# Designing a minibinder for archaeal ribosomal protein uL6

This site on large ribosomal subunit protein uL6 mixes exposed aromatic rings with charged side chains and polar backbone. A helical binder must cover the oily patches without leaving polar groups short of partners. All structures and binding outcomes here come from computer modelling, not experiment.

Target sequence: MKKKIEKKIEVPDNVEVNIDGSKVKVKGPLGELERSFKLKENIYLKKENNKDVIIGCEKATKKEKKLINTTAAHIKNMIKGVVEGFEYKLQVCFSHFPISVEFDKEKGLLLIKNFLGENKERVAKILPDVDVEIKNDIVIVKGIDKEKVGQSAANIENATRIKAKDRRVYQDGIWIIEKAGKKV

Starting binder: GKISLEELQEMMELAQIYYKAFKENPPSKEEDELNKKLIKALKKAWYKFYPDLYQKYLNELANKELPPIKNRKERRALFKKLKKDLKELEKANQ

This is the structural model for those sequences.
Amino acid sequence: MKKKIEKKIEVPDNVEVNIDGSKVKVKGPLGELERSFKLKENIYLKKENNKDVIIGCEKATKKEKKLINTTAAHIKNMIKGVVEGFEYKLQVCFSHFPISVEFDKEKGLLLIKNFLGENKERVAKILPDVDVEIKNDIVIVKGIDKEKVGQSAANIENATRIKAKDRRVYQDGIWIIEKAGKKV
Amino acid sequence: GKISLEELQEMMELAQIYYKAFKENPPSKEEDELNKKLIKALKKAWYKFYPDLYQKYLNELANKELPPIKNRKERRALFKKLKKDLKELEKANQ
Repeated sequence: MKKKIEKKIEVPDNVEVNIDGSKVKVKGPLGELERSFKLKENIYLKKENNKDVIIGCEKATKKEKKLINTTAAHIKNMIKGVVEGFEYKLQVCFSHFPISVEFDKEKGLLLIKNFLGENKERVAKILPDVDVEIKNDIVIVKGIDKEKVGQSAANIENATRIKAKDRRVYQDGIWIIEKAGKKV
Repeated sequence: GKISLEELQEMMELAQIYYKAFKENPPSKEEDELNKKLIKALKKAWYKFYPDLYQKYLNELANKELPPIKNRKERRALFKKLKKDLKELEKANQ
């Protein structure tokens, strides 16, 4: 079924958005982000009154509706990221072998030692422009790009993956407990 | 009751030496319960008394080669020692 779909993305006064075709640049207090979107020719992406962002399609199918919604969510996240940033918190959990965690900023690696008493360290890749802070058993992953922060946090969680059969109890590992300030 | 940094480091090191012996000689129920309580109490004491040093120490411990327990006599002596350490930690953590 084909219907007109249009979404308006409100842009705060402290944020500047520039659109060049499918390329979107967002500037704010914490920095700037740039992303090119793969949009169908029948999807328009433009500014309204030199400020807010409009994305829509005159005759949208389910495919266009999904692409419009996804693109709008990404742009909203870019705006939020340059204003307040994104932060994930992970909990270090162990029963017997204390897990050592160290962030090597130069290599972009989180080094995880003594996991289950293993001699070889485990390594999680931290994406560019993502910062890691370690406070006791809490690993804080933060940055302005939600996707990079989320992927970096997932990499940490996956680095300590083991086969788990009891999902009611945390097992040894480093687990995400807050996503963008919301407890999981 | 404050536990010195050196005492806390020694307690943690001994706990790790003790637990590693479980791979070759499985723990009794009593030994397993002690080790679980001990690690939890040690973590709590580190957070309470020396939070800024905890991760640095864990990195040093992870790089250290720990001696194995040589025989059953040594294992029993360590069990008694760590049982006393647990009582001291629980008192200090109150």

Residues numbered 94 or higher below are the target's; lower numbers are the binder's. Each step mutates the working design, the best binder so far.

## Helix 3 and the strand edge

Step 1. What do Y54M and N59Q do? Y54 grazes target F94, N136 and D137; N59 hydrogen-bonds to S100 and K113.

Result: Predicted binding is weaker. No reliable pose emerges, so the cause is unclear.

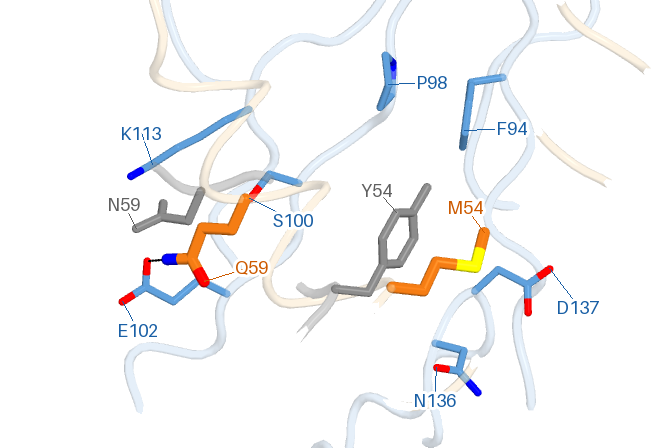
Y54M and N59Q near target F94, S100, K113 and D137, with old side chains gray, new ones orange and target residues blue. These views use one predicted model apiece and draw its polar contacts as dashes; the text follows the consensus of the predictions, so the two can differ.

Step 2. How about P51V with N63D? P51 brushes target N136, and N63 brushes K113.

Result: The variant is predicted to bind more weakly. Its placement is uncertain, and such light contacts explain little.

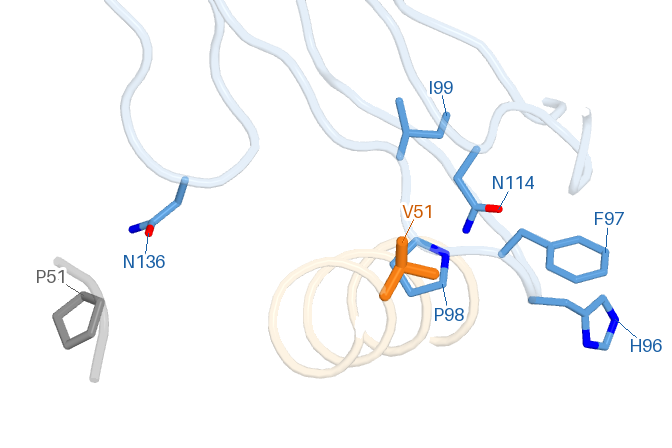
P51V, overlaid on the earlier pose, near target P98 and N136.

## The aromatic loop and D137

Step 3. What follows from Q16F, I39W, Y47K and A62L? Q16 hydrogen-bonds to the target's H96 backbone and touches P98. I39 rests on F94 and H96, Y47 touches N136 and hydrogen-bonds to D137, and A62 meets K113.

Result: Predicted binding barely changes. F16 touches P98, W39 covers F94 and P98, K47 meets N136, and L62 meets N114. New hydrogen bonds from Y19 and D32 may offset those lost.

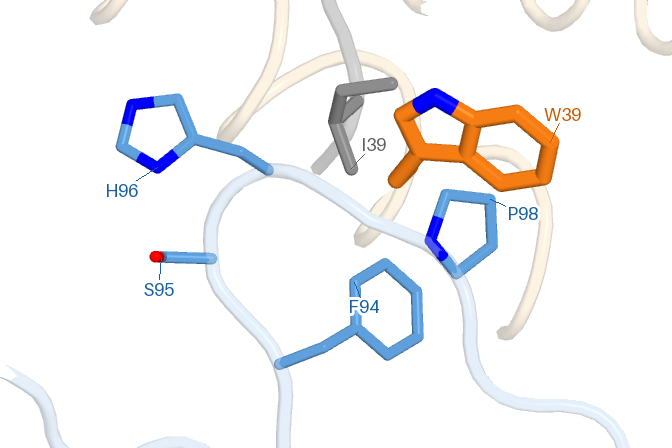
I39W beside target F94, H96 and P98.

Step 4. What happens with K36Q and K43S? K36 skims target H96; K43 lies against F94 and forms a salt bridge with D137.

Result: Binding is predicted to stay about the same. Q36 sits against H96, S43 hardly reaches F94, and D32 gains a hydrogen bond to H96. The salt bridge appears dispensable in this combination.

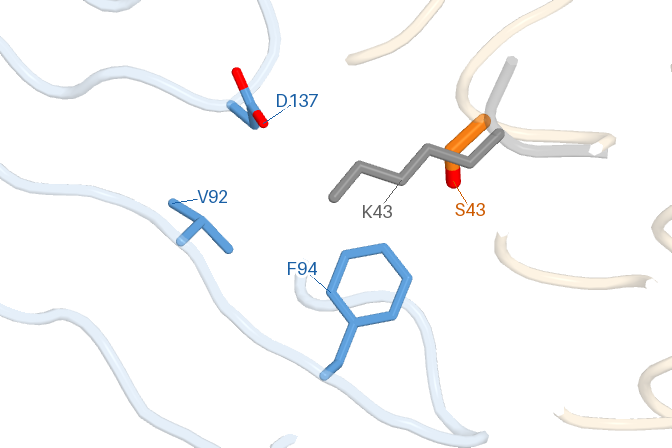
K43S near target F94 and D137.

Step 5. How do Y18F and Y47H fare? Y18 has no lasting target contact; Y47 lies against N136 and D137, hydrogen-bonding to the latter.

Result: Predicted binding is stronger, and both mutations join the working design. F18 stays clear of the target, H47 keeps the tyrosine's contacts, and Y54 now packs against and hydrogen-bonds to D137. The smaller ring may make room for Y54, though neither mutation is tested alone.

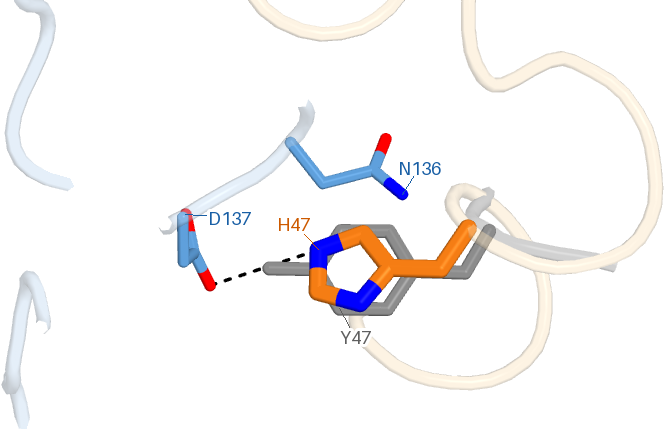
Y47H beside target N136 and D137.

## Around the rim of the loop

Step 6. What about Y54M with L58V? Y54 contacts target N136 and hydrogen-bonds to D137; L58 covers P98 and S100.

Result: The pair is predicted to bind much more weakly, without a dependable pose. Methionine lacks the hydroxyl and valine has less reach; either could matter.

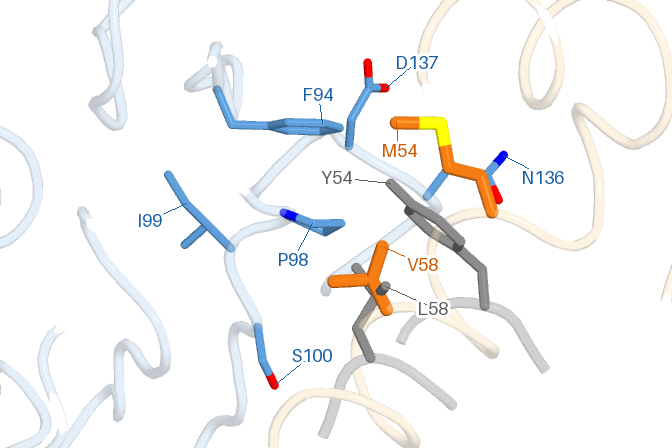
Y54M and L58V near target P98, S100, N136 and D137.

Step 7. What do Q16D and I39V change? Q16 hydrogen-bonds to the target's H96 backbone and touches P98; I39 rests on F94.

Result: Predicted binding is far weaker, and the pose is unresolved. Both side chains shorten, and aspartate may put an unpartnered charge beside the loop.

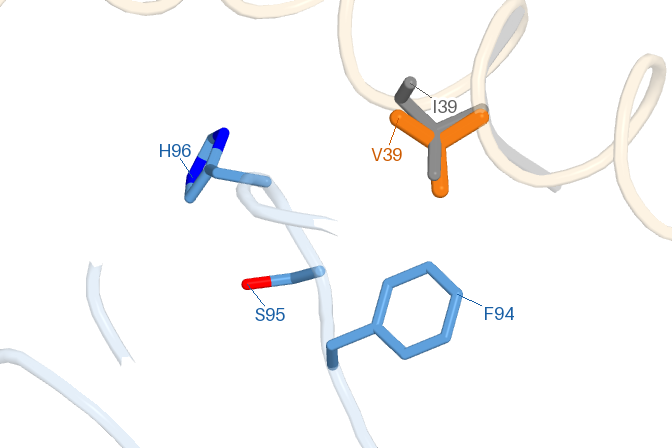
I39V near target F94 and H96.

Step 8. What comes of P51H and A62K? P51 grazes target N136, while A62 sits against K113.

Result: Much weaker binding is predicted, with no trustworthy placement. K62 might repel K113, but replacing the proline could also reshape helix 3.

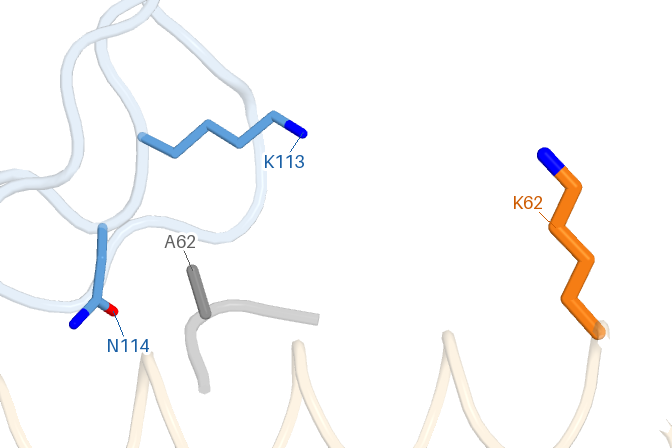
A62K, overlaid on the earlier pose, near target K113 and N114.

## Helix 2 against F94 and H96

Step 9. What if I39L accompanies the reversal H47Y? I39 touches target F94; H47 contacts N136 and hydrogen-bonds to D137.

Result: This variant is predicted to bind more weakly. L39 reaches F94 and H96, and Y47 keeps the histidine's contacts, but Y54 loses its hold on D137. That fits the idea that Y47 crowds Y54, although L39 may contribute.

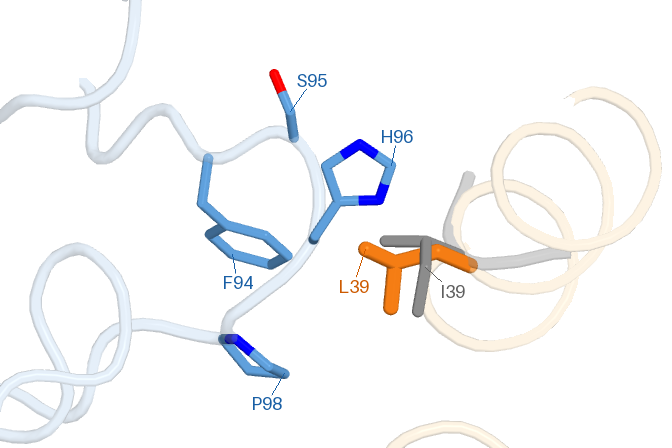
I39L beside target F94 and H96.

Step 10. How does I39F combine with Y54Q? I39 rests on target F94; Y54 touches N136 and hydrogen-bonds to D137.

Result: Predicted binding is much weaker, with no settled pose. Position 39 accommodates tryptophan in step 3, so losing Y54 seems a likelier cause than bulk alone.

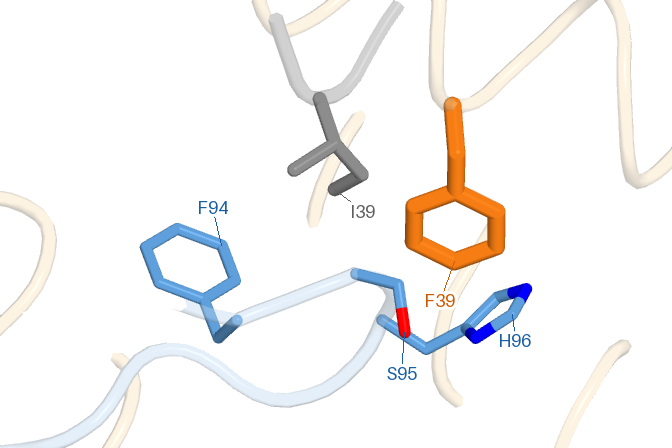
I39F near target F94 and H96.

Step 11. What do I39D and K43R bring? Both original residues touch target F94, and K43 pairs with D137.

Result: The variant is predicted to bind far more weakly and cannot be placed reliably. Arginine preserves the charge, so suspicion falls on putting aspartate against an oily ring.

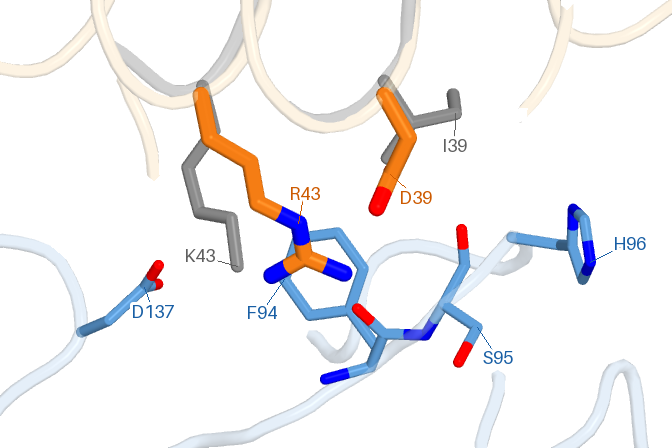
I39D and K43R, overlaid on the earlier pose, near target F94 and D137.

Step 12. What about N35V and I39V? N35 hydrogen-bonds to target H96; I39 contacts F94.

Result: Predicted binding is weaker. Both valines touch H96, V39 retains F94, and D32 gains a hydrogen bond to H96. Losing the hydrogen bonds from N35 to H96 and H47 to D137 may outweigh this.

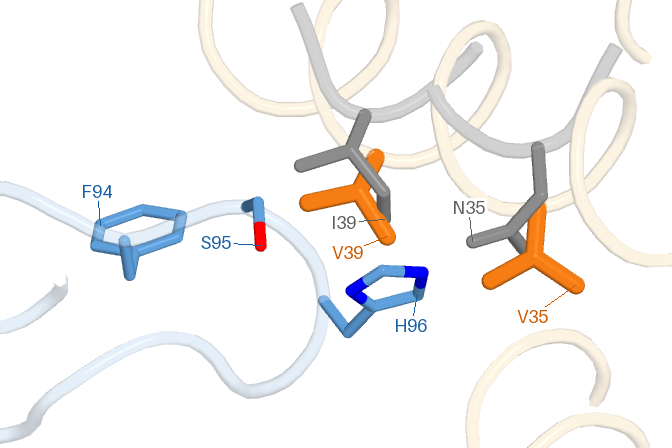
N35V and I39V beside target F94 and H96.

## Both flanks of the loop

Step 13. What happens with Y19A and Q55M? Y19 lies against target H96 and F97. Q55 touches I134 and hydrogen-bonds to the V101 and N136 backbones.

Result: The pair is predicted to bind much more tightly and is carried forward. A19 touches F97, and M55 packs against S100 and V101. F22 now reaches H96 and Q16 hydrogen-bonds to N114, while H47 loses its hydrogen bond to D137. Alanine may let helix 1 settle differently, and methionine may suit the strand's nonpolar surface; their shares are unknown.

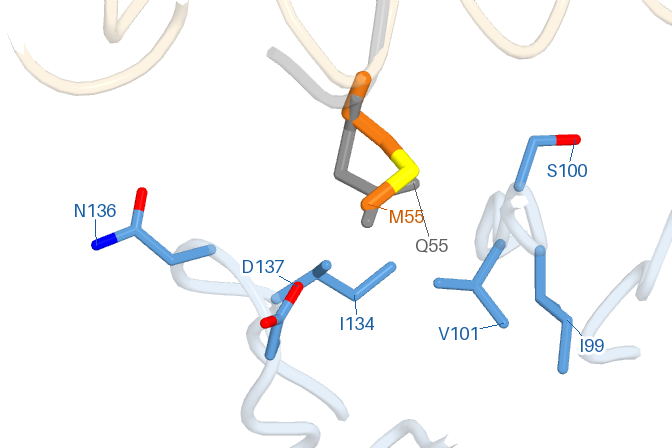
Q55M beside target S100, V101 and I134.

Step 14. What do N35Q, L53K, N63D and K73R do together? N35 hydrogen-bonds to target H96, and N63 now does so to K113. L53 and K73 lack steady target contacts.

Result: Predicted binding is stronger, and all four enter the working design. Q35 hydrogen-bonds to the H96 backbone, D63 forms a salt bridge with K113, and N59 gains a hydrogen bond to S100. K53 and R73 stay off the interface. Longer reach and charge pairing plausibly help, though N63D also appears in step 2, where predicted binding weakens.

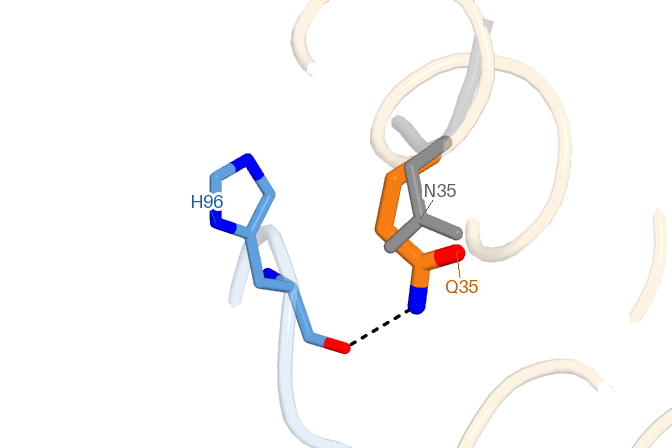
N35Q beside target H96.

Step 15. How do K20Y, Q35F, I39N and N59F fare? K20 brushes target F97 and N119, Q35 hydrogen-bonds to the H96 backbone, I39 covers F94, H96 and P98, and N59 hydrogen-bonds to S100 and the V101 backbone.

Result: Far weaker binding is predicted, and the pose is uncertain. Rings replace hydrogen-bonding amides while an amide replaces an oily contact, probably mismatching several spots.

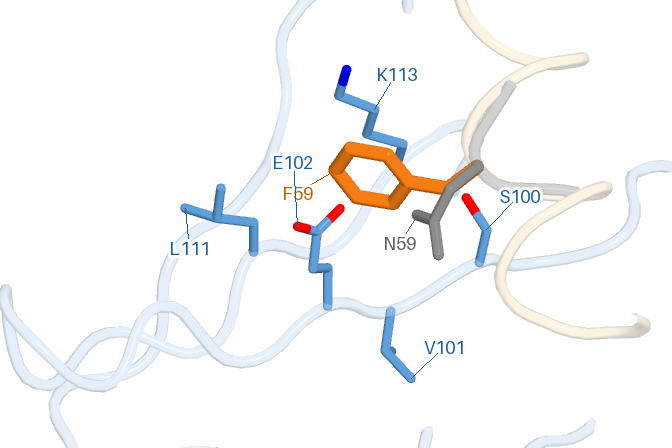
N59F near target S100, V101 and K113.

## Along helix 1

Step 16. What follows from E7K, Q16A, A19Y and A21S? Q16 hydrogen-bonds to target N114 and A19 touches F97; E7 and A21 make no steady contact.

Result: The variant is predicted to bind more weakly. K7 and S21 stay clear, A16 meets F97, and Y19 touches H96, F97 and G117, while F22 loses H96. Tyrosine may displace F22, but losing the Q16 hydrogen bond could also count.

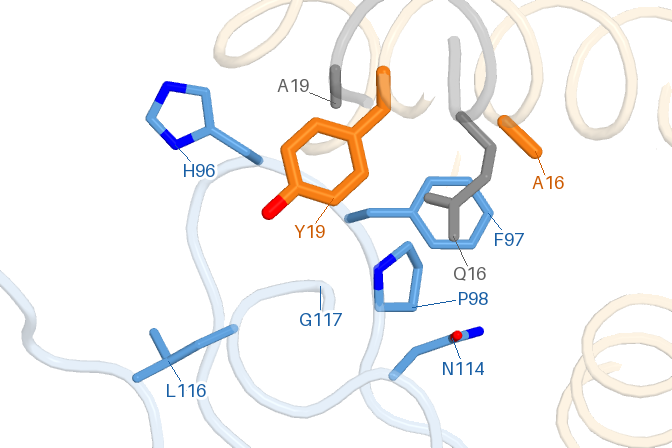
Q16A and A19Y beside target H96, F97 and N114.

Step 17. What about E7K with L14G? Neither original residue steadily touches the target.

Result: Predicted binding is essentially unchanged, so the working design stands. Neither replacement makes a lasting contact, which suggests E7K matters little in step 16.

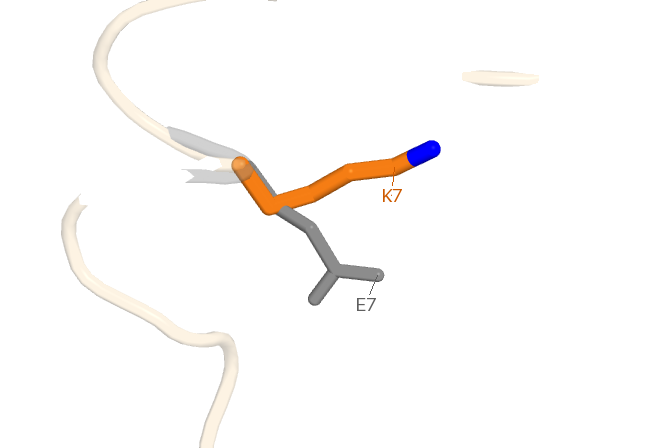
E7K, with no target residue close enough to draw.

## What this target wants

The best design comes from step 14 and carries Y18F, Y19A, N35Q, Y47H, L53K, Q55M, N63D and K73R. It has a confidently modelled interface and is predicted to bind much more tightly than the starting binder.

Final binder: GKISLEELQEMMELAQIFAKAFKENPPSKEEDELQKKLIKALKKAWHKFYPDKYMKYLNELADKELPPIKNRRERRALFKKLKKDLKELEKANQ

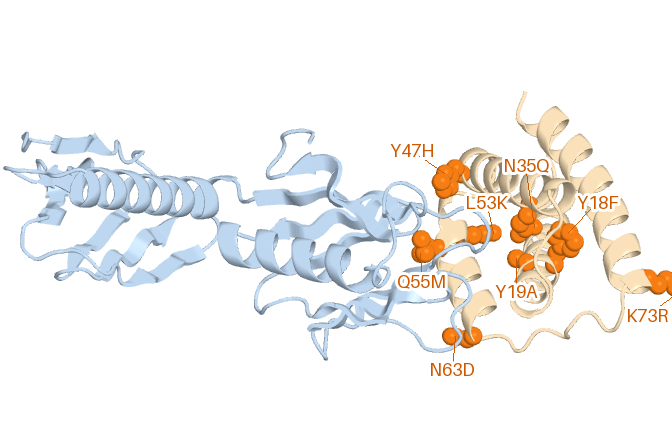
The final complex, with the target pale blue, the binder pale orange and mutated side chains as orange spheres.

Because mutations come in groups, individual preferences remain inferences. Around the target's F94–P98 loop, the predictions favor nonpolar contacts from M12, F22, I39 and L58, a small residue at 19, and hydrogen-bonding partners for H96 at 32 and 35. Q16 reaches N114.

Beside N136 and D137, they favor histidine at 47 and tyrosine at 54; the K43 salt bridge seems optional. Along the strands, they favor methionine at 55 against V101 and I134, asparagine at 59 for S100 and V101, and alanine at 62 and aspartate at 63 facing K113.

The predictions argue against polar residues at 39, aspartate at 16, lysine at 62, nonpolar residues at 35, and replacing P51, Y54 or N59.